# Nanobody variants against an Apibacter protein

The target is the Apibacter protein annotated as polyketide cyclase / dehydrase and lipid transport.

Target sequence: MNIKGEKILVNKSAEDIYTLASQPSEFKKFMPENIDKFDADEDGFVFALKGMPEIALKMKERIPFSKIILSSAKETLNFDLSLLIEKMTENSCEVQFTFDGKFNMFISAMVEKPLKNLIQSLTEGITKIS

Starting nanobody, numbered sequentially along the chain: QVQLQESGGGLVQPGGSLRLSCAASGFIFVLFPMSWVRQAPGEGREWVSSIELLTDITYYADSVKGRFTIARDNVKNTLYLLMDSLKSDDTAVYYCARSRSMDDRFRYDYWGQGTQVTVSS

Computed backbone of the complex, before any changes:
């Protein structure tokens, strides 16, 4: 299953967004206001939206000024959350959250809507930085 | 409005079998880890078995391995515990419980009311 969030212009440089997103503790700044929990360490973070399960993520890949990939911290779950960053001007960039998960067709159908809502919430949260 | 309702308990002889059910509602069942926890008379609560979110991966306490089987039906939103080769030490109230995180199979945010299992000759 693949979910692509809306591409959004942010009034911060690609470098500034990358620097924040590459630090697990600073990722809280992208979180929507309906967050129930956020805890970070040097390797990743755990968060929960109200009424949703806790999601534990770890840093998988950093491509400077361009991409951050987080994967599930739980080995038995196979999904990635990615932030794509594209420089627009010296003081702005375009960002996009994407979700990639290896679920069977039945599970994918059951979780598609809550995952789309999560991606939308993260997208709205990152716009509040600018 | 998260609700968990256990059923299927009863009186059985040693070596007997039971199937417990837990009807779940008010949440997206497949997204949450689910557990069975039991409490014997005069004892604390003991974790029995868990099933992961989004998968069929299962975990068992050493005391029940090979005798008990946890399963979930994501269409019927029902958790099961199939208990075989029951012993008197299995006598307890059995609870269905929901976890918020797979990393903490011992912390639960919602519980059922429990169903009594009694193993006696």
């Amino acid at each position: 299953m693949n979910i692509k969030g809306e591409k959004i212009l942010v009034n911060k440089s690609a470098e500034d967004i990358y620097t924040l997103a590459s630090q697990p503790s600073e990722f809280k700044k992208f979180m929507p206001e309906n967050i129930d929990k956020f805890d970070a360490d040097e390797d990743g973070f755990v968060f929960a939206l109200k009424g949703m399960p806790e999601i534990a993520l770890k840093m998988k890949e950093r491509i400077p000024f361009s991409k951050i990939i987080l994967s599930s911290a739980k080995e038995t779950l196979n999904f990635d959350l990615s932030l794509l960053i594209e420089k627009m001007t010296e003081n702005s960039c375009e960002v996009q959250f994407t979700f990639d998960g290896k679920f069977n067709m039945f599970i994918s159908a059951m979780v598609e809507k809550p995952l789309k809502n999560l991606i939308q919430s993260l997208t709205e949260g990152i716009t509040k930085i600018s | 409005q998260v609700q968990l309702q256990e059923s299927g308990g009863g009186l059985v002889q040693p070596g007997g079998s039971l199937r417990l059910s837990c009807a779940a509602s008010g949440f997206i069942f497949v997204l949450f880890p689910m557990s069975w926890v039991r409490q014997a008379p005069g004892e604390g609560r003991e974790w029995v078995s868990s099933i992961e979110l989004l998968t069929d991966i299962t975990y068992y306490a050493d005391s029940v391995k090979g005798r008990f089987t946890i399963a979930r039906d994501n269409v019927k939103n029902t958790l099961y515990l199939l208990m075989d080769s029951l012993k008197s030490d299995d006598t307890a109230v059995y609870y269905c419980a929901r976890s918020r995180s797979m990393d903490d199979r011992f912390r639960y945010d919602y519980w059922g009311q429990g169903t009594q299992v009694t193993v006696s000759s």

Every structure, gain and loss described here is a computational estimate, not a measurement.

## CDR2, CDR3 and the target loop around K74

Trial 1 makes L53F in CDR2, and the variant ranks worse than the start. Binder L53 rests against target L77, whereas the phenylalanine variant cannot be placed reliably. A rigid ring may be too bulky beside this target loop.

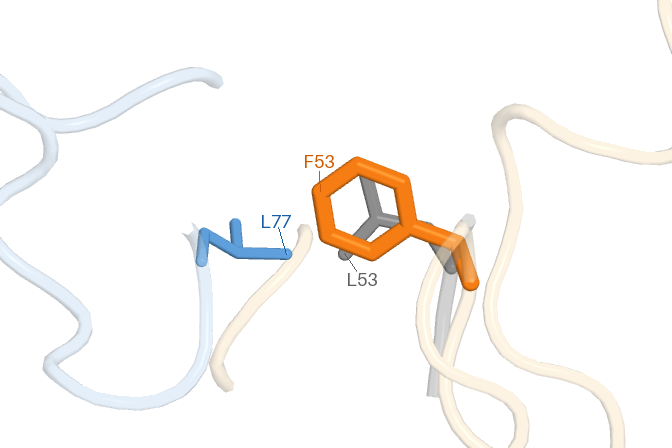
L53F beside target L77, with the old side chain gray, the new one orange and the target blue. The close-ups each come from a single predicted structure, whose polar contacts are dashed; the discussion ignores those that don't recur across predictions.

In trial 2, R100Y/S101Y in CDR3 is predicted to be severely damaging. Binder R100 forms a salt bridge with target D36 and a backbone hydrogen bond with target E54, and both replaced residues lie against E54. The variant has no dependable pose, so lost charge and crowding by two rings are only possible causes.

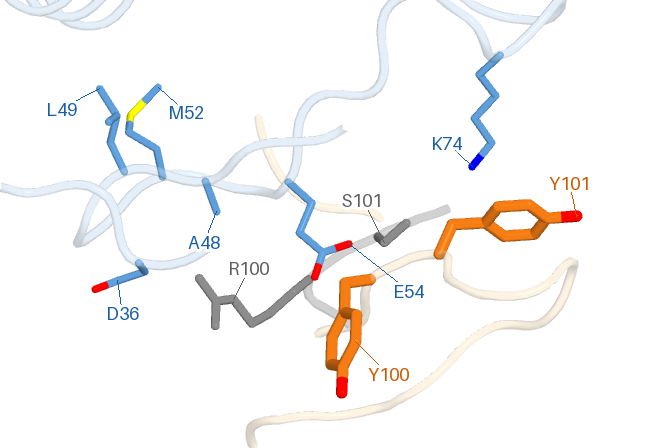
R100Y/S101Y with target residues including D36, M52 and E54.

Trial 3, D103K in CDR3, underperforms the start in silico. Binder D103 only grazes target A56 and K74, and lysine finds no lasting partner. Binder R100 gains a hydrogen bond to the target L49 backbone, while binder R107 loses both its salt bridge with target E54 and its proximity to the like-charged target K37. The charge reversal may therefore act through the surrounding loop.

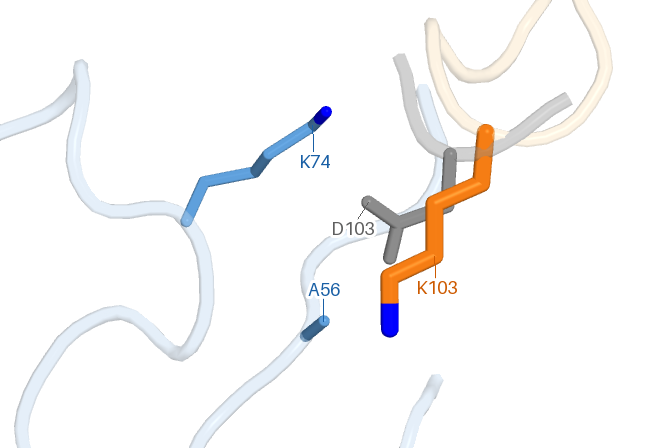
D103K with target A56 and K74.

With E52Y/L53A in CDR2, trial 4, the modelled interface improves. Tyrosine still leans on target K74 but gives up glutamate's salt bridge to it and the hydrogen bond to target T76. Alanine scarcely reaches target L77. Binder L54 shifts from target L77 to F79, which binder M102 also reaches, and binder D103 meets target K74. This repacking may outweigh the lost polar bonds, though neither mutation is isolated. The variant becomes the current lead.

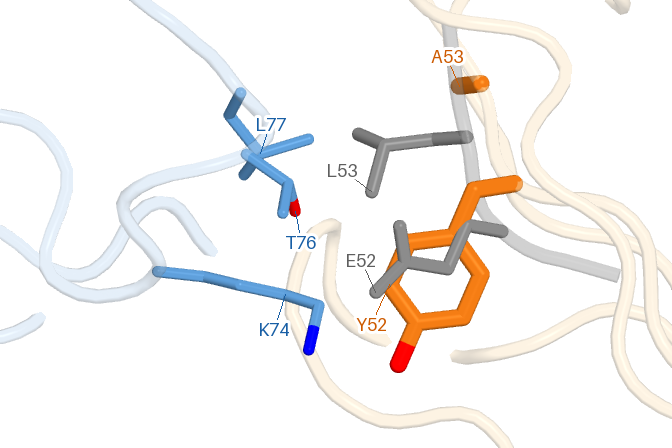
E52Y/L53A with target K74, T76 and L77.

Trial 5 adds A53V/D56G/I57L in CDR2 and ranks worse than the current lead. Valine brushes target I107 instead of L77, glycine drops aspartate's faint contact with I107, and leucine stays against target T76. Binder Y52 and L54 lose their packing against target K74 and F79, respectively, suggesting that the reshaped loop sits less snugly.

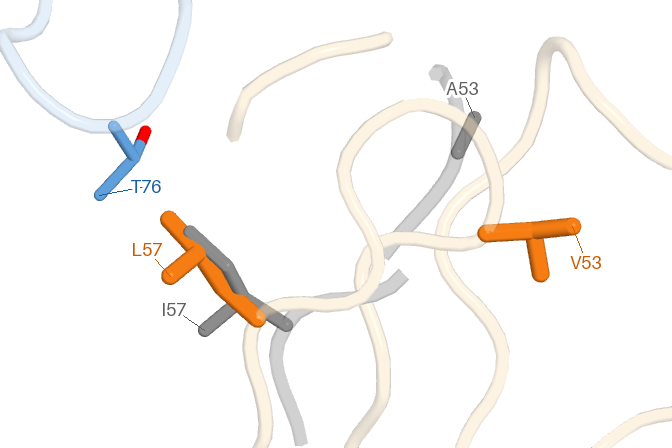
The I57L and A53V mutations, with target T76.

## CDR3 along target P53, E54 and I55

The modelled interface deteriorates sharply in trial 6, Y52W/R100G/S101I. In the current lead, binder Y52 touches target K74, while binder R100 and S101 lie against target E54. No trustworthy complex emerges for the variant. Glycine can still form the backbone hydrogen bond that R100 makes with E54, but its flexibility might loosen that segment.

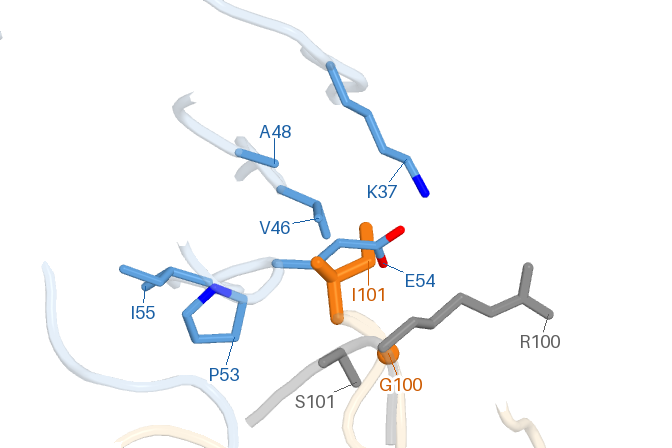
S101I and R100G, laid onto the earlier design's pose, with target residues including P53, E54 and I55.

Trial 7, V30I/R100K/M102V, ranks far worse. Binder V30 in CDR1 contacts target helix residues M110 and V111. Binder M102 nestles among target P53, I55 and F79 and, like R100, pairs its backbone with that of target E54. The mutations look conservative, yet the variant's position is too uncertain for contacts to explain the drop.

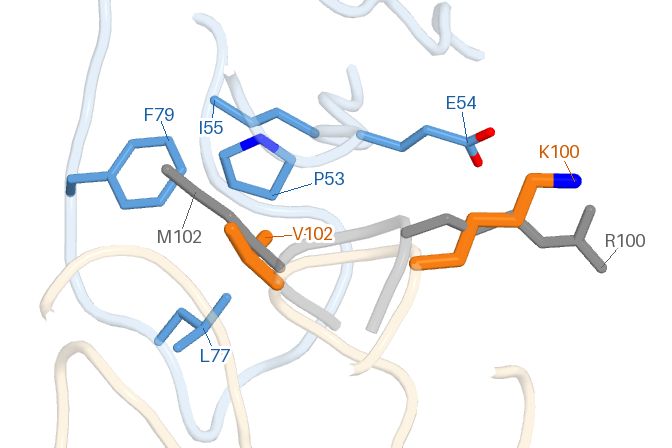
M102V and R100K with target P53, E54, I55, L77 and F79.

In trial 8, I28M/M102V strongly underperforms in silico. In CDR1, position 28 trades packing against target P114 for glancing contacts with target M52 and M110. Binder V102 keeps the backbone bond and still meets target P53 and I55, but touches L77 instead of F79. Binder L54 makes the same switch, binder Y52 leaves target K74, and framework N74 leaves target M110. Short, branched valine may substitute poorly for flexible methionine, although I28M could also be responsible.

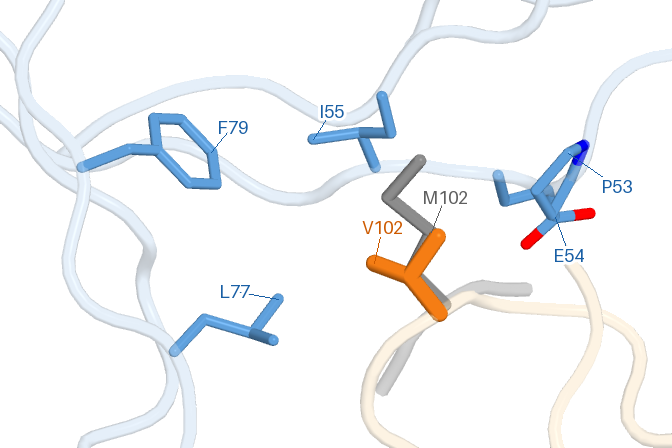
M102V with target P53, E54, I55, L77 and F79.

V30M/R100L/M102L, trial 9, is predicted to be highly damaging. It alters the binder residue facing target M110 and V111 and both residues that bond to the target E54 backbone. Without a credible pose, the new contacts are unknown. Keeping positions 30 and 102 hydrophobic is not enough in this combination.

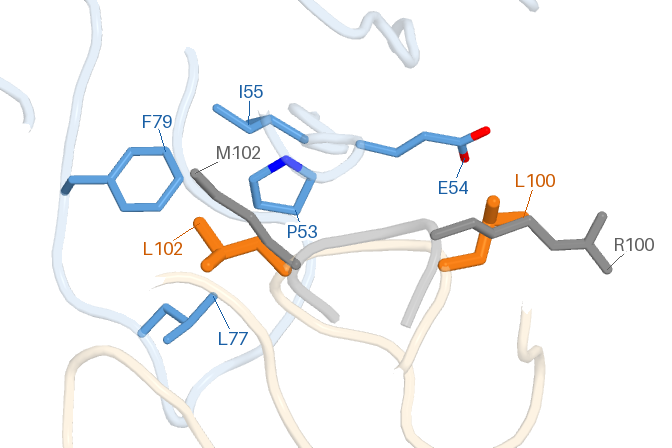
M102L and R100L with target P53, E54, I55, L77 and F79.

## CDR1 at the hydrophobic patch, and the neighbouring loops

Trial 10, L31F/Y52W/R100N, outperforms the current lead in silico. Phenylalanine in CDR1 meets the same target residues as leucine, M52, P53, V111 and P114, and may fill this nonpolar patch between loop and helix more fully. Tryptophan lies on target T76 rather than K74. Asparagine gives up arginine's packing against target E54 but retains the backbone bond.

Elsewhere, binder D103 settles against target A56 and hydrogen-bonds to its backbone, and binder L54 returns from target F79 to L77. Binder I28 and V30 lose their packing with target P114 and V111, respectively. All three mutations carry forward in the current lead, alongside A53.

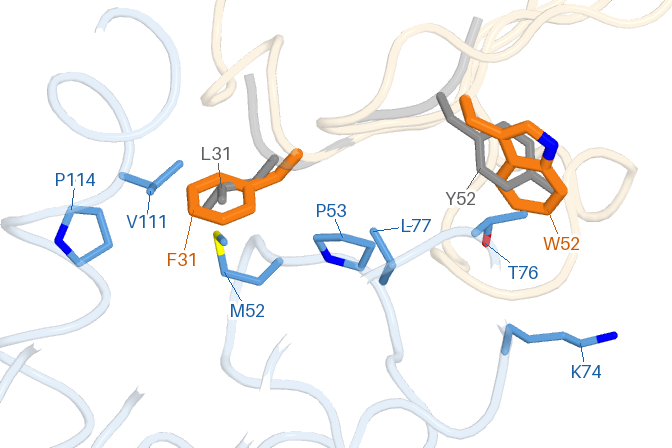
L31F and Y52W with target M52, P53, K74, T76, L77, V111 and P114.

Under F31L/M102T, trial 11, the modelled interface deteriorates greatly. Leucine falls short of target P114, which binder I28 picks up. Threonine keeps target P53 and adds a hydrogen bond to the target E54 backbone, but loses methionine's packing with I55 and L77. Binder D103 also parts from target A56. The extra polar bond apparently cannot offset these losses.

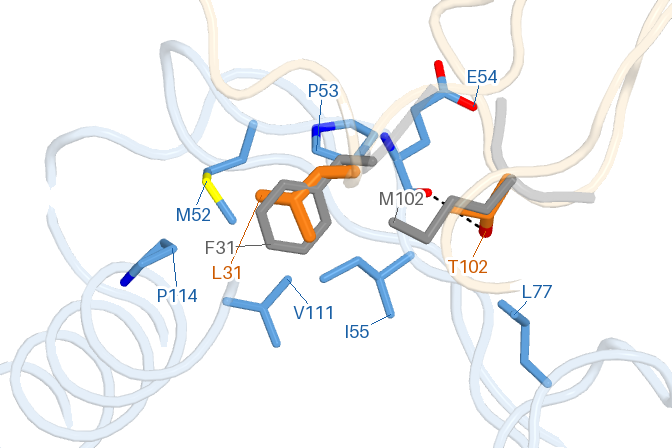
F31L/M102T with target residues including P53, E54, I55 and P114.

Trial 12 makes F31L/D103F/R107E and ranks far worse. Leucine again cedes target P114 to binder I28. Binder F103 spreads across target I55, A56, A73, K74 and L77, but its ring cannot replace aspartate's hydrogen bond. Binder E107 has no stable contact, removing both the salt bridge to target E54 and the like-charge pairing with target K37. Binder W52 loses target T76, and binder M102 loses target I55. Broader packing at one position does not ensure a better design.

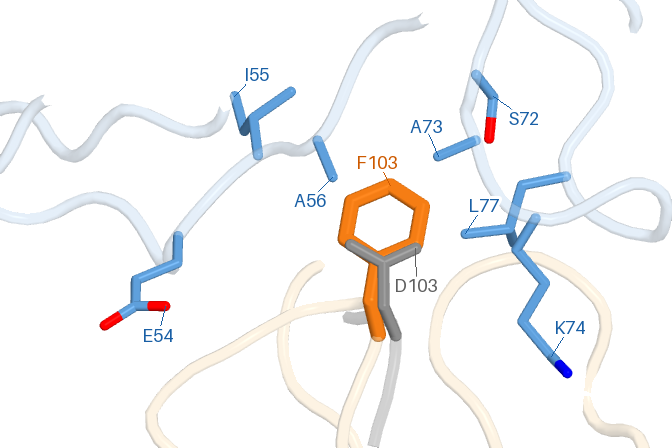
D103F with target residues including I55, A56, A73, K74 and L77.

F32I/I57V/D103W is predicted to be very damaging in trial 13. In the current lead, binder F32 covers target M52 and P53, binder I57 touches target T76, and binder D103 bonds to target A56. The variant finds no convincing placement. Shrinking two packing residues and inserting a bulky indole could each contribute.

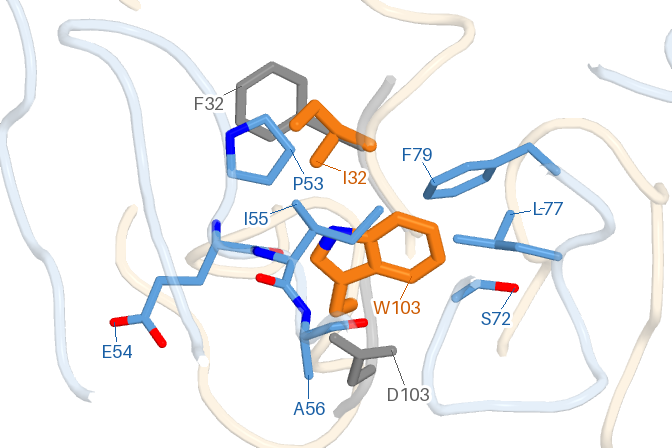
D103W and F32I, laid onto the earlier design's pose, with target residues including P53, I55 and A56.

Trial 14, F31L/F32W/M102T, underperforms in silico by a wide margin. Tryptophan preserves the contacts with target M52 and P53, but leucine gives up target P114 to binder I28. Threonine now merely skims target E54, without methionine's packing or backbone bond, and binder D103 loses target A56. A larger ring at position 32 does not rescue the F31L/M102T pair.

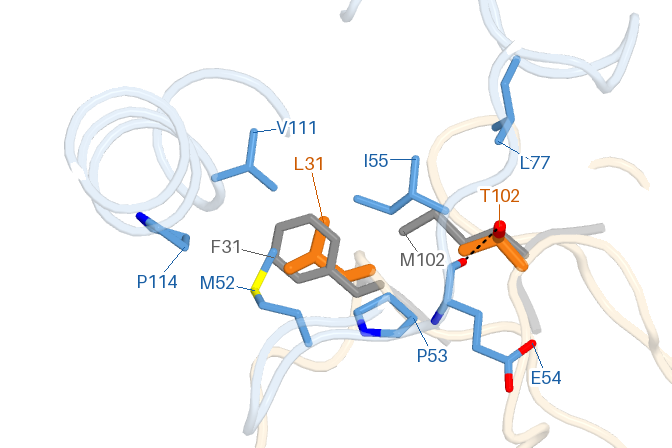
F31L and M102T with target residues including M52, P53, E54 and P114.

In trial 15, F31L alone ranks far worse. Leucine retains target M52, P53 and V111 but loses P114. This isolates the value of F31 in the current lead and could account for much of the decline in trials 11, 12 and 14. Since leucine does reach P114 in the starting design, the advantage may lie in the ring's broader surface as well as its reach.

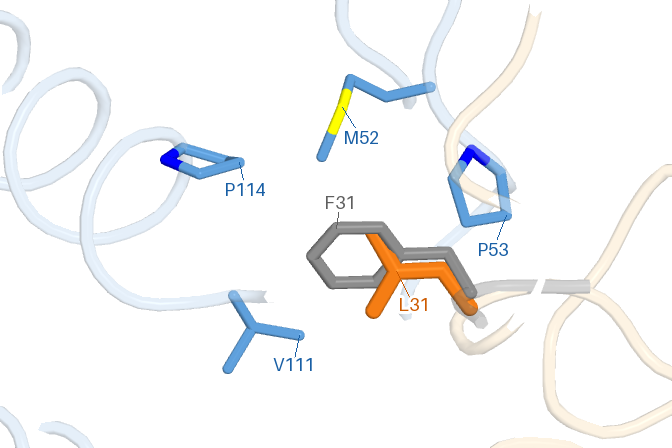
F31L with target M52, P53, V111 and P114.

## CDR2 and the balance of polar and nonpolar contacts

The modelled interface deteriorates steeply with F32S/L54D in trial 16. Binder F32 ordinarily lies against target M52 and P53, and binder L54 against target L77 and F103. The variant cannot be positioned with confidence. Serine would probably leave nonpolar surface uncovered, while aspartate would bring a charge among hydrophobic side chains.

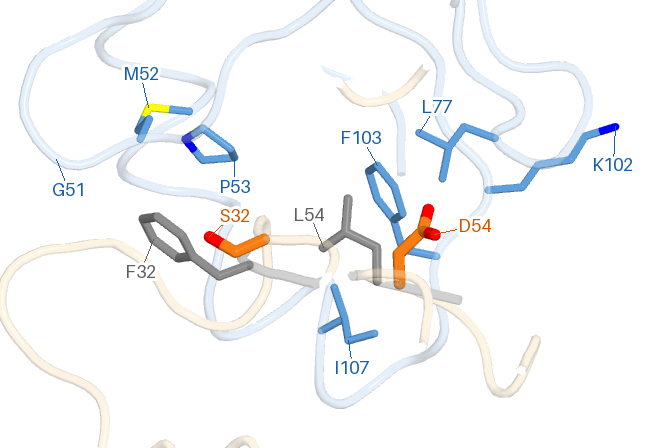
F32S/L54D with target residues including M52, P53, L77 and F103.

Trial 17, W52D, is predicted to be advantageous. Aspartate exchanges tryptophan's packing against target T76 for a salt bridge with target K74, while binder M102 and D103 lose contact with target L77 and K74, respectively. A short acidic side chain appears to suit this setting. Charge alone is an incomplete explanation, because trial 4 improves while losing a salt bridge from the same position. This variant becomes the current lead.

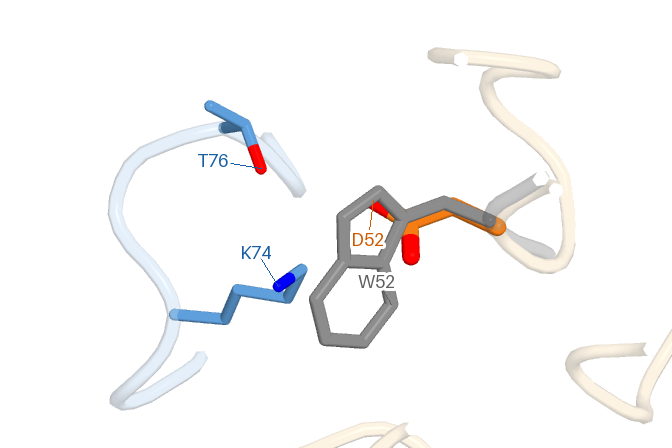
W52D with target K74 and T76.

Trial 18, D52E/S101N, ranks far worse. Glutamate keeps the salt bridge, adds packing against target K74 and hydrogen-bonds to target T76. Asparagine packs and hydrogen-bonds with target E54, which serine only brushes. However, binder D103 abandons its bond and packing with target A56 for contact with K74, and binder R107 moves away from target K37. A displaced CDR3 may outweigh the local gains, but the two mutations cannot be separated.

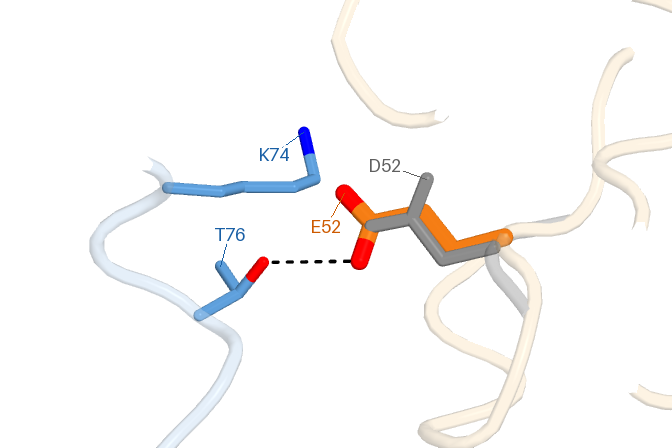
D52E with target K74 and T76.

## The interface as a whole

The best design is that of trial 17. It differs from the start by L31F/E52D/L53A/R100N, ranks far better and has a confidently predicted interface.

Final sequence: QVQLQESGGGLVQPGGSLRLSCAASGFIFVFFPMSWVRQAPGEGREWVSSIDALTDITYYADSVKGRFTIARDNVKNTLYLLMDSLKSDDTAVYYCARSNSMDDRFRYDYWGQGTQVTVSS

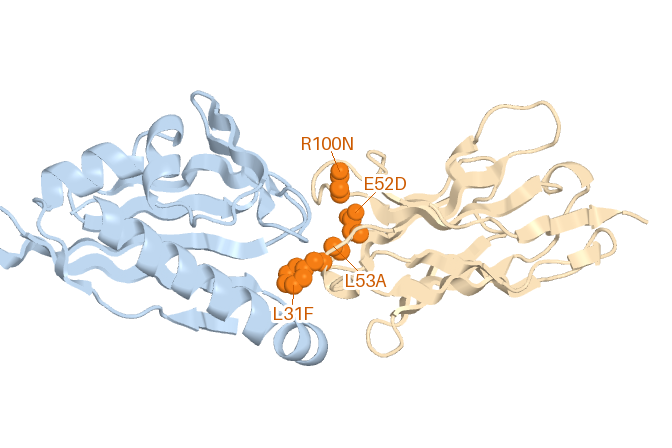
The final complex, with the target pale blue, the binder pale orange and side chains that differ from the start as orange spheres.

The predictions favor a hydrophobic core edged by polar contacts. The clearest preferences, each isolated by a single mutation, are binder F31 over leucine against target M52, P53, V111 and P114, and binder D52 over tryptophan beside target K74. Binder F32 extends the core over target M52 and P53, binder L54 covers target L77 and F103, and binder T55 and I57 rest on target L77 and T76. Binder V30, N74 and V75 line the target helix.

In CDR3, the favored arrangement pairs the backbones of N100 and M102 with target E54, with methionine's long nonpolar side chain against target P53 and I55. Binder S101 stays small, D103 bonds to the target A56 backbone, and binder R107 forms a salt bridge with target E54. Most of this evidence comes from combined mutations and is less certain.

The predictions disfavor phenylalanine at binder position 53, where the best design has alanine, and lysine at 103. More tentatively, they argue against polar residues at 32 and 54, larger residues at 101, replacing M102, and aromatic rings at 103.